# Designing a nanobody against a YjgF-like protein

The target is a YjgF-like protein: MSEIKKVSTANACPPAGPYSQAIIAGPSIFVSGQIPADTKGNLIEGSIADKTKMCCENIKGILTEAGVGLDRVVKVNVFLDDMAHFAEMNGVFEQYFSHKPARSCVAVKQLPKGVPVEIECIAYNGTSAKL

The starting nanobody, numbered sequentially rather than by an antibody scheme: DVQLVESGGGLVQPGGSLRLSCAASGDISRIDGTGWYRQAPGKQRELVATIFRSGSTFYADSVKGRFTISRDNAKNTVYLQMNSLRPEDTAVYYCNAMVQVGPEEIVYYWGQGTLVTVSS

Predicted complex (target, then binder):
């Protein structure tokens, strides 16, 4: 039976409710949706590019605490408030996820705190062949 | 389609400045963003900076604070102002244009590149 562990770090947006920043379940690491908020939990101001960067930095901080880099991310879900933001989001996304993980990107009716972008992911830290 | 022509490369001393230009022609109304990339010998091409249709910008950490990307819509030209240049900035600089052609589909158009050499 694979061990289940909670991930917590001050190097990413703190949880604002009944959830963990991430859960390690065996070789899989499930990262909660990250909104564009800083390590104090304050929403940042700025462009879609700035907000996407903050989401990615939060993911990076959480995964670093879990012992892996972004290159171990295998699945990403990107939630936008409007697909008109896709090109700008994507331009930043590809700098953080250049290894091209599996991805879904959709526009949703509403995101927490009215943010325009939220990103969640799954990373893999199991034994695997070198790539 | 979109055509891009880079100019402004050359030899400069460390600490110096250069301004690169990327002039766009063709279907320019379709451009969602214009980026500058660079490739040093033996290295992979890497992003330097991007300016999006919205006017928002994104910079690689290695150049933030030293390089500035800007756009002149009247001339259909994107500029990269490079200040405080270092030997490690030596590379061929390419611009590209990003065009969204579907919900998750982007096509890139590339220029031919301009060489920047930072050396004593």
């Amino acid at each position: 039976m694979s061990e289940i562990k909670k991930v917590s770090t001050a190097n990413a947006c703190p949880p604002a409710g009944p959830y963990s920043q991430a859960i390690i379940a065996g070789p899989s690491i499930f990262v909660s949706g990250q909104i564009p908020a800083d390590t104090k939990g304050n929403l940042i101001e700025g462009s879609i590019a700035d907000k996407t960067k903050m989401c990615c930095e939060n993911i990076k901080g959480i995964l670093t605490e879990a012992g892996v880099g972004l290159d171990r991310v295998v699945k990403v879900n990107v939630f936008l408030d409007d697909m008109a933001h896709f090109a700008e989001m994507n331009g930043v996304f590809e700098q953080y996820f250049s290894h091209k993980p599996a991805r879904s990107c959709v526009a949703v009716k509403q995101l927490p705190k009215g943010v325009p972008v939220e990103i969640e992911c799954i990373a893999y830290n199991g034994t695997s062949a070198k790539l | 389609d979109v055509q891009l022509v880079e100019s402004g490369g050359g030899l400069v001393q460390p600490g110096g400045s250069l301004r690169l230009s990327c002039a766009a022609s063709g279907d320019i109304s379709r451009i969602d963003g214009t980026g500058w990339y660079r490739q040093a010998p033996g290295k992979q091409r890497e992003l330097v900076a991007t300016i999006f249709r919205s006017g928002s910008t994104f910079y690689a950490d290695s150049v933030k604070g030293r390089f500035t990307i800007s756009r002149d819509n009247a001339k259909n030209t994107v500029y990269l102002q490079m200040n405080s240049l270092r030997p490690e900035d030596t590379a061929v600089y390419y611009c590209n244009a990003m065009v969204q052609v579907g919900p998750e589909e982007i096509v890139y158009y590339w220029g031919q590149g301009t060489l920047v050499t930072v050396s004593s």

Nothing here is measured in the lab; all structures and effects on binding are computed predictions.

## 1. Ser56Leu

The binder's Ser56, in CDR2, hydrogen-bonds to the target's Glu88. In the prediction, Ser56Leu seems to diminish affinity, so the starting sequence remains the working design.

Leucine reaches target Ala49 and Lys53, but Glu88 loses its hydrogen bonds to binder positions 54 and 56. The new packing probably fails to repay that loss.

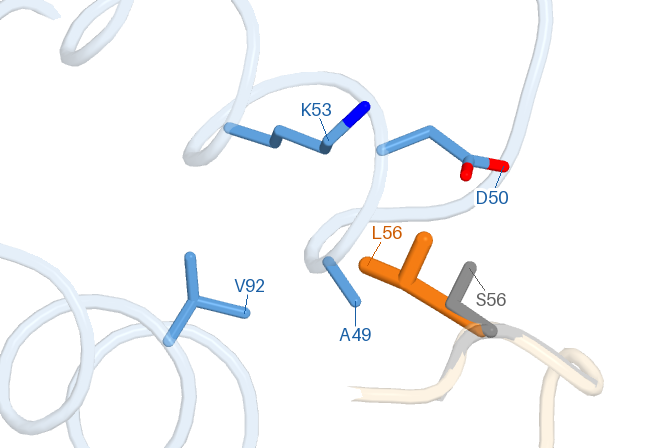
Ser56Leu, with the old side chain (gray) overlaid on the new pose (new side chain orange) near target Ala49, Asp50, Lys53 and Val92 (blue). The close-ups each come from a single predicted structure, whose polar contacts are dashed; the text goes by what most predictions agree on, which may be fewer bonds.

## 2. Phe52Met, Ser56Tyr and Pro103Arg

Binder Phe52 rests against target Ala49, Glu88 and Gly91, while Ser56 bonds to Glu88 and Pro103 grazes target Met83 and Phe86. This variant's modelled interaction loses much of its strength against the working design.

No reliable binding pose emerges, and the blame cannot be divided among the substitutions.

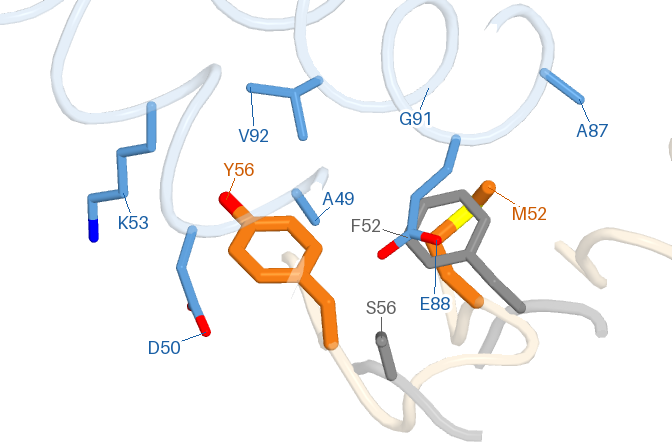
Phe52Met and Ser56Tyr with target Ala49, Asp50, Lys53, Ala87, Glu88, Gly91 and Val92.

## 3. Tyr59Ser and Met98Trp

The binder's Tyr59, in CDR2, has no lasting target contact, and its Met98, in CDR3, leans on target Ala87. Incorporating Tyr59Ser and Met98Trp is expected to reduce affinity, so the pair is set aside.

Ser59 only brushes target Gln95, and Trp98 hardly meets Ala87. Binder Ser56 also switches from target Glu88 to Ser47. Tryptophan may be adding bulk without a better fit.

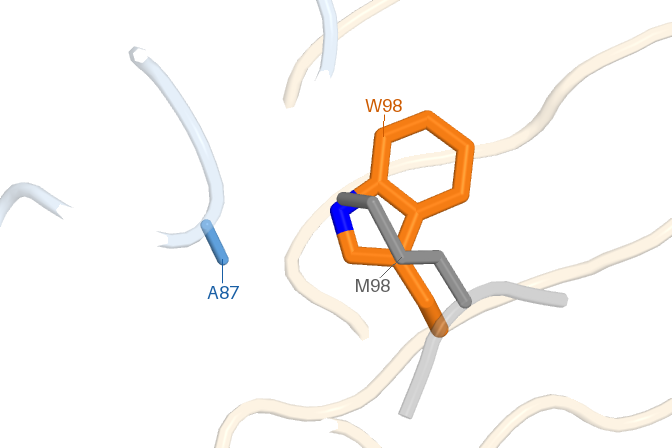
Met98Trp beside target Ala87.

## 4. Ser54Pro and Ile106His

Binder Ser54 hydrogen-bonds to target Glu88, and Ile106, in CDR3, covers target Phe86, Ala87 and Asn90. Together, the substitutions seem to diminish predicted affinity.

Proline lacks the hydroxyl for the Glu88 bond, and the more polar histidine keeps Phe86 and Ala87 but loses Asn90. Either change could be responsible.

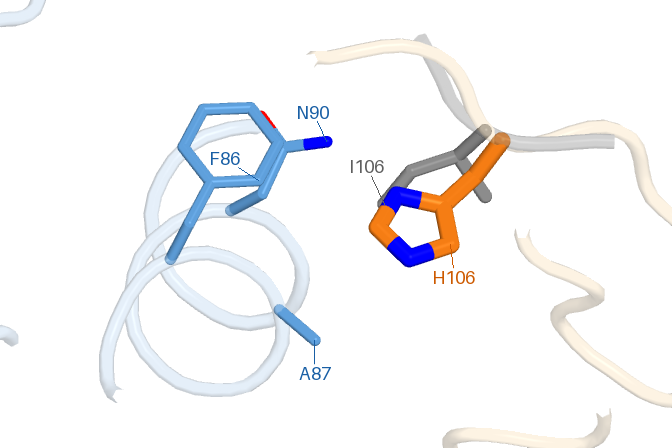
Ile106His with target Phe86, Ala87 and Asn90.

## 5. Glu104Met

The binder's Glu104, in CDR3, lies against target Phe86. The Glu104Met variant's computed interaction loses strength against the working design.

Methionine keeps Phe86 and adds target Met83 and Cys105, so the contacts do not explain the decline. Touching more of the target is no guarantee of improvement.

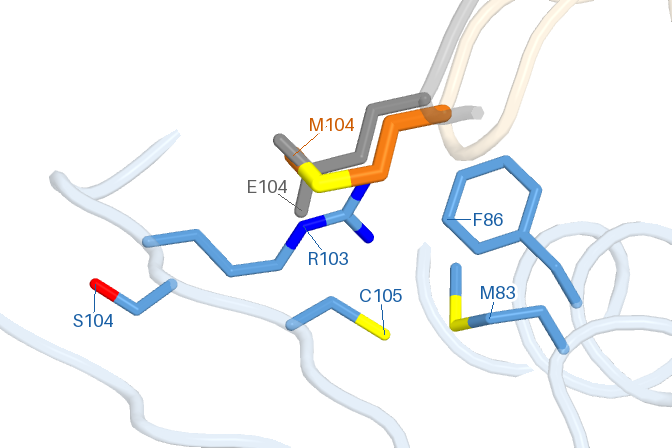
Glu104Met with target Met83, Phe86, Arg103, Ser104 and Cys105.

## 6. Gln100Arg

Binder Gln100, also in CDR3, sits against target Phe86. Incorporating Gln100Arg is predicted to reduce affinity sharply.

The variant cannot be placed on the target with confidence. A longer, positively charged side chain may be hard to accommodate beside this largely nonpolar patch.

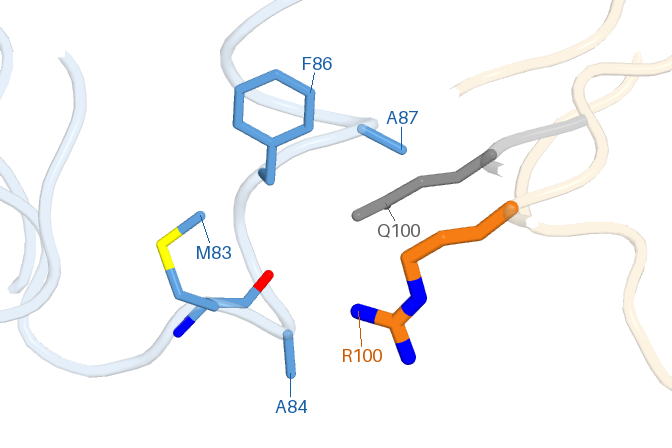
Gln100Arg with target Met83, Ala84, Phe86 and Ala87.

## 7. Phe58Leu, Tyr59Ser and Met98Trp

Binder Phe58, in CDR2, contacts target Val92 and Gln95; Tyr59 has no steady partner, and Met98 meets target Ala87. The combination seems to enhance predicted affinity, and all three substitutions enter the working design.

Leu58 adds target Lys53, the Ser59 backbone bonds to Gln95, and Trp98 only skims Ala87. The binder's framework residues Tyr37 and Leu47 now reach target Glu94, and its Lys64 no longer sits near the like-charged Lys53, although the hydrogen bonds to target Glu88 disappear.

Only Phe58Leu separates this from variant 3, so it makes the difference in this background. The smaller side chain may let the nanobody settle more closely against the target's helices.

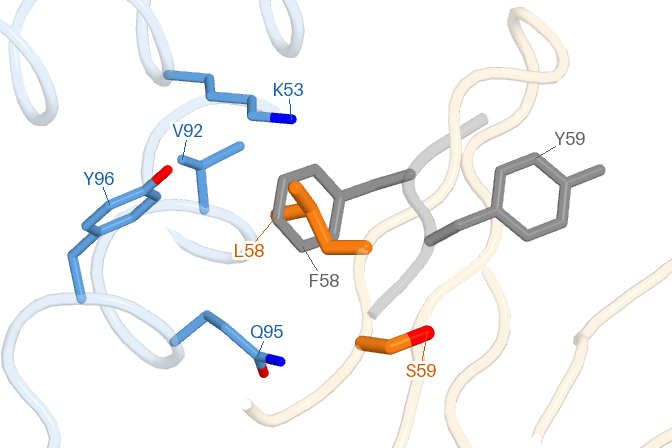
Phe58Leu and Tyr59Ser with target Lys53, Val92, Gln95 and Tyr96.

## 8. Phe52Val

The binder's Phe52 now spans target Ala49, Glu88, Gly91 and Val92. With Phe52Val, the modelled interaction is far weaker than the working design's.

No dependable pose is found. Small residues such as glycine and alanine leave room for a flat ring to lie against a helix, and valine is probably too short to fill that space.

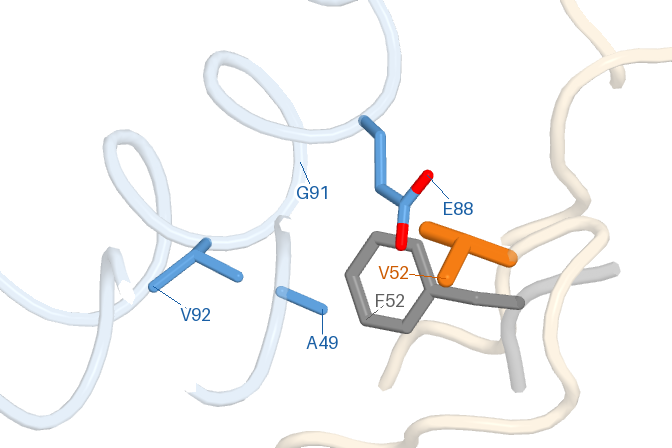
Phe52Val with target Ala49, Glu88, Gly91 and Val92.

## 9. Ser59Val and Pro103Glu

Binder Ser59 bonds through its backbone to target Gln95, and Pro103 rests on target Met83. Incorporating both substitutions is expected to reduce affinity greatly.

Both contacts survive, so they offer no explanation. Losing proline might loosen CDR3, or a charge might sit poorly beside methionine, but the valine cannot be ruled out.

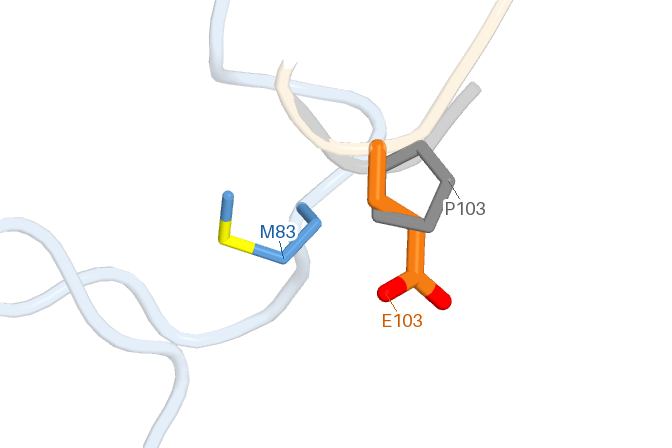
Pro103Glu beside target Met83.

## 10. Ser56Leu and Ile106Leu

Binder Ser56 now hydrogen-bonds to target Ser47 and Asp50, while Ile106 still covers target Phe86, Ala87 and Asn90. The pair seems to enhance computed affinity and joins the working design.

Leu56 lies against target Ala49 and Lys53, and Leu106 keeps isoleucine's partners. Target Gln95 now bonds to binder Thr50 and the Leu58 backbone instead of Ser59.

Ser56Leu alone is unfavorable in variant 1. It may cost less now that the Glu88 bonds are already gone, or Ile106Leu may supply the gain.

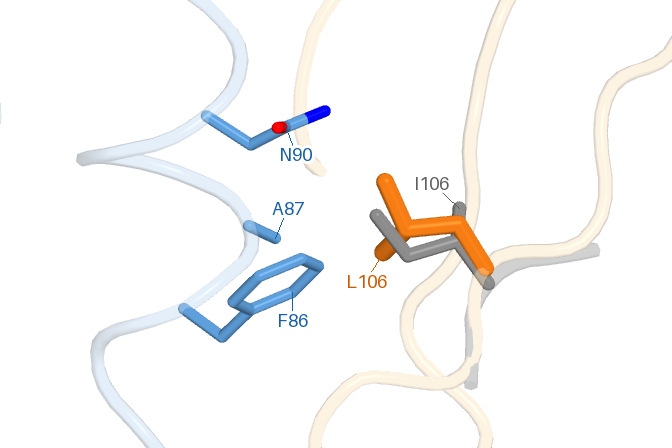
Ile106Leu with target Phe86, Ala87 and Asn90.

## 11. Asp32Ser, Phe52Trp and Leu56Ile

Binder Asp32, in CDR1, touches target Ala87. Phe52 covers target Ala49, Gly91 and Val92, and Leu56 meets target Ala49 and Lys53. This variant's predicted interaction loses a great deal of strength against the working design.

Its pose is too uncertain to interpret. Tryptophan may be too large for the space phenylalanine fills, though the other substitutions could contribute.

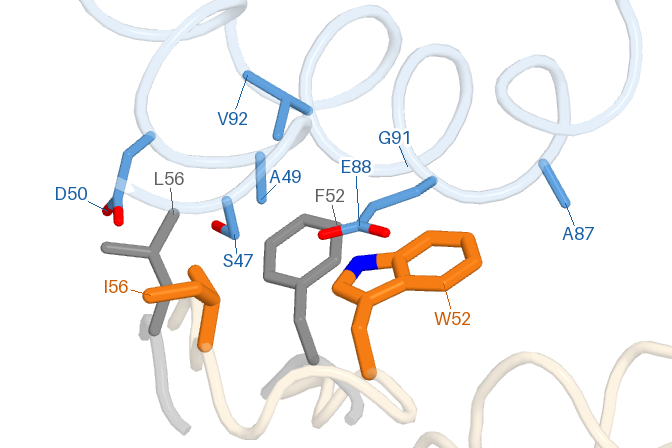
Phe52Trp and Leu56Ile with target Ser47, Ala49, Asp50, Ala87, Glu88, Gly91 and Val92.

## 12. Phe52Ser, Ser59Lys and Glu105Lys

Binder Phe52 sits on target Ala49, Gly91 and Val92, while Ser59 and Glu105 graze target Gln95 and Phe86, respectively. Incorporating these substitutions is predicted to reduce affinity severely.

The nanobody adopts a different pose, with Ser52 bonding to target Glu65, Lys105 brushing target Asp71 and Lys59 lacking a steady partner. Removing the ring plausibly unseats it, though the charge changes may matter too.

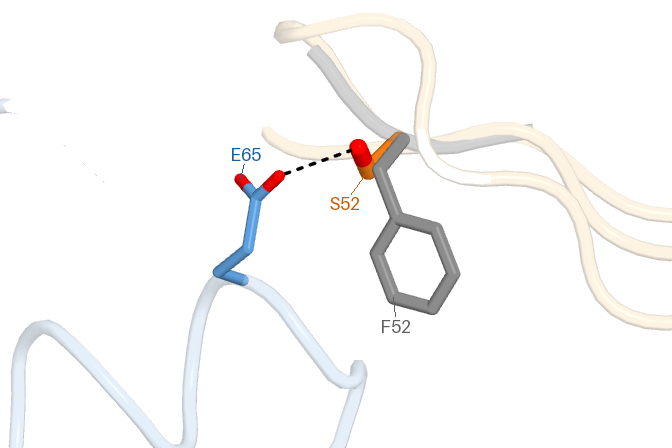
Phe52Ser beside target Glu65, with the old binder overlaid on the new pose.

## 13. Thr50Val

The binder's Thr50, in CDR2, hydrogen-bonds to target Gln95. Thr50Val seems to diminish modelled affinity substantially.

Valine scarcely reaches Gln95, whose bond to the binder backbone shifts from Leu58 to Ser59. Because valine resembles threonine with a methyl in place of the hydroxyl, the missing hydrogen bond is the likely cause.

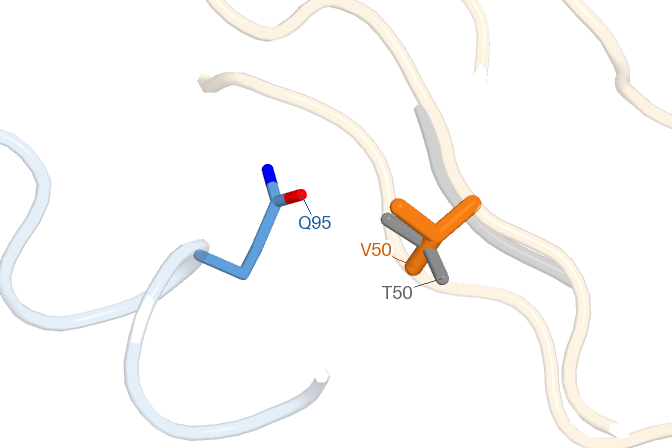
Thr50Val beside target Gln95.

## 14. Leu58Phe, Gln100Leu and Leu106Gly

Binder Leu58 nestles among target Lys53, Val92, Gln95 and Tyr96. Gln100 now bonds to the target backbone at Met83 and Ala87, and Leu106 covers target Phe86, Ala87 and Asn90. The variant's computed interaction falls far below the working design's in strength.

No trustworthy pose results. Added bulk at position 58, lost hydrogen bonding at 100 and lost packing at 106 are all plausible causes.

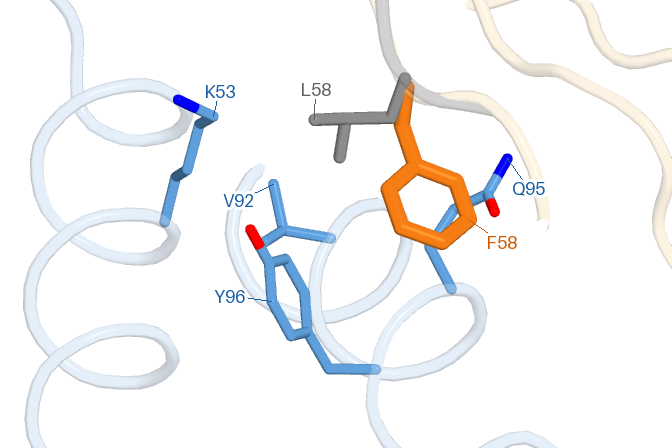
Leu58Phe, overlaid on the earlier pose, with target Lys53, Val92, Gln95 and Tyr96.

## 15. Tyr108Arg

Binder Tyr108, in CDR3, hydrogen-bonds to target Asn90. Incorporating Tyr108Arg is expected to boost affinity, and it is carried into the working design.

Arginine forms a salt bridge with target Glu94, one helical turn beyond Asn90. Pairing these opposite charges apparently outweighs losing both the tyrosine's bond and the one from binder Leu58 to target Gln95.

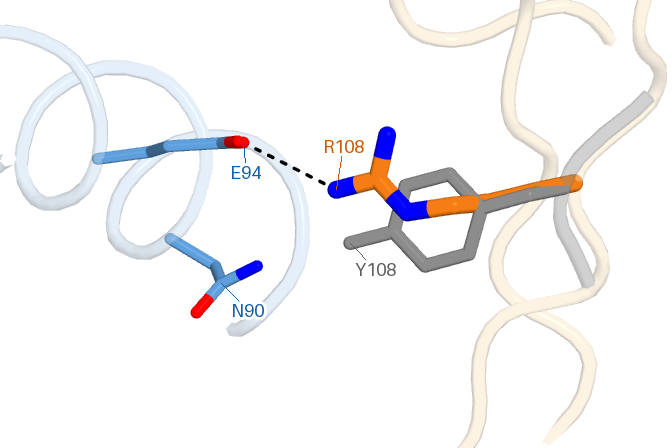
Tyr108Arg with target Asn90 and Glu94.

## 16. Ser54Gly

Binder Ser54 now makes only glancing contact with target Ser47. Ser54Gly seems to leave predicted affinity essentially intact, and the working design keeps serine.

Glycine has no consistent target contact. With its bond to target Glu88 already gone, the serine probably contributes little.

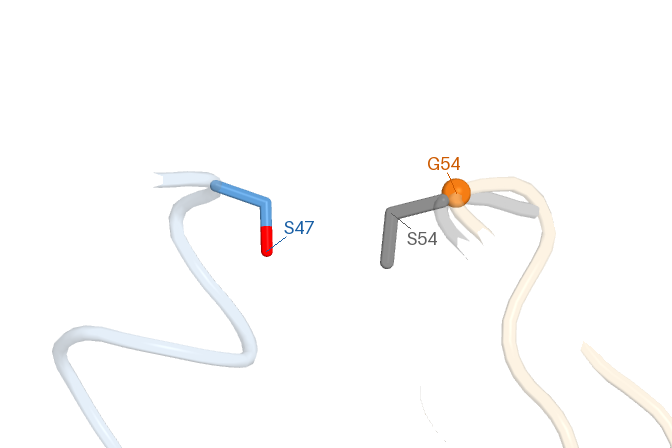
Ser54Gly beside target Ser47.

## 17. Gln100Leu

Binder Gln100 bonds to the backbone of target Met83 and Ala87 and lies against Ala84 and Ala87. The Gln100Leu variant's modelled interaction is much weaker than the working design's.

No convincing pose remains. Leucine is similar in size, but its side chain cannot hydrogen-bond. Together with the arginine result, this suggests that both glutamine's amide and its length matter.

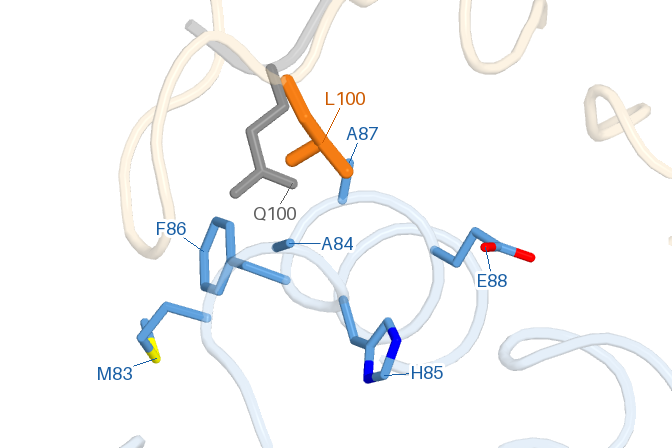
Gln100Leu, overlaid on the earlier pose, with target Met83 through Glu88.

## 18. Leu58Arg

Binder Leu58 is surrounded by target Lys53, Val92, Gln95 and Tyr96. Incorporating Leu58Arg is predicted to reduce affinity steeply.

The complex has no well-defined pose. Arginine probably crowds a site that suits a compact hydrophobic group, while bringing a positive charge close to Lys53.

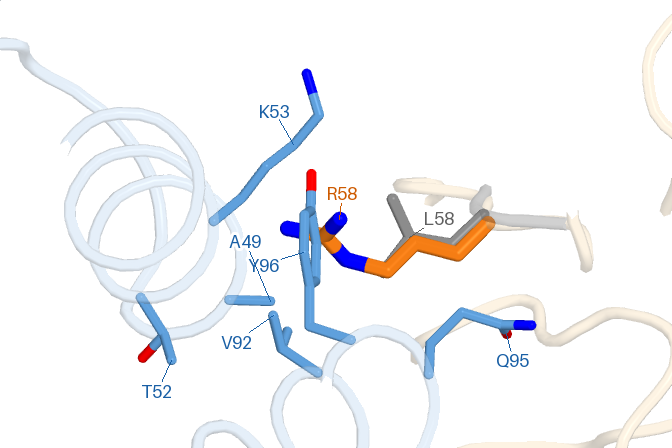
Leu58Arg, overlaid on the earlier pose, with target Ala49, Thr52, Lys53, Val92, Gln95 and Tyr96.

## The final design

The best design overall is variant 15, carrying Ser56Leu, Phe58Leu, Tyr59Ser, Met98Trp, Ile106Leu and Tyr108Arg. It is predicted to bind far better than the starting nanobody, with a confidently modelled interface.

Its sequence: DVQLVESGGGLVQPGGSLRLSCAASGDISRIDGTGWYRQAPGKQRELVATIFRSGLTLSADSVKGRFTISRDNAKNTVYLQMNSLRPEDTAVYYCNAWVQVGPEELVRYWGQGTLVTVSS

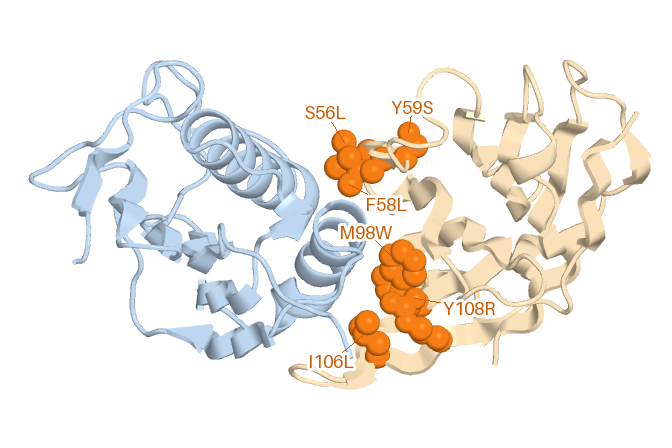
The final complex, with the target pale blue, the binder pale orange and the side chains that differ from the start as orange spheres.

## What this target wants from a binder

The predictions favor well-fitted hydrophobic side chains in CDR2. Binder position 52 prefers phenylalanine over target Ala49, Gly91 and Val92, and every variant replacing it fares far worse. Position 58 prefers leucine to phenylalanine or arginine. Leucines at 56 and 106 help when introduced together, though Leu56 alone hurts the starting design.

Around this packing, the predictions favor specific polar partners: binder Thr50 for target Gln95, Gln100 for the target backbone at Met83 and Ala87, and Arg108 for target Glu94. The binder's framework joins in, with Tyr37 and Leu47 also meeting Glu94.

They argue against shrinking binder position 52, making 50 or 100 nonpolar, placing arginine at 58 or 100, and trading Glu104 for methionine merely to add contacts.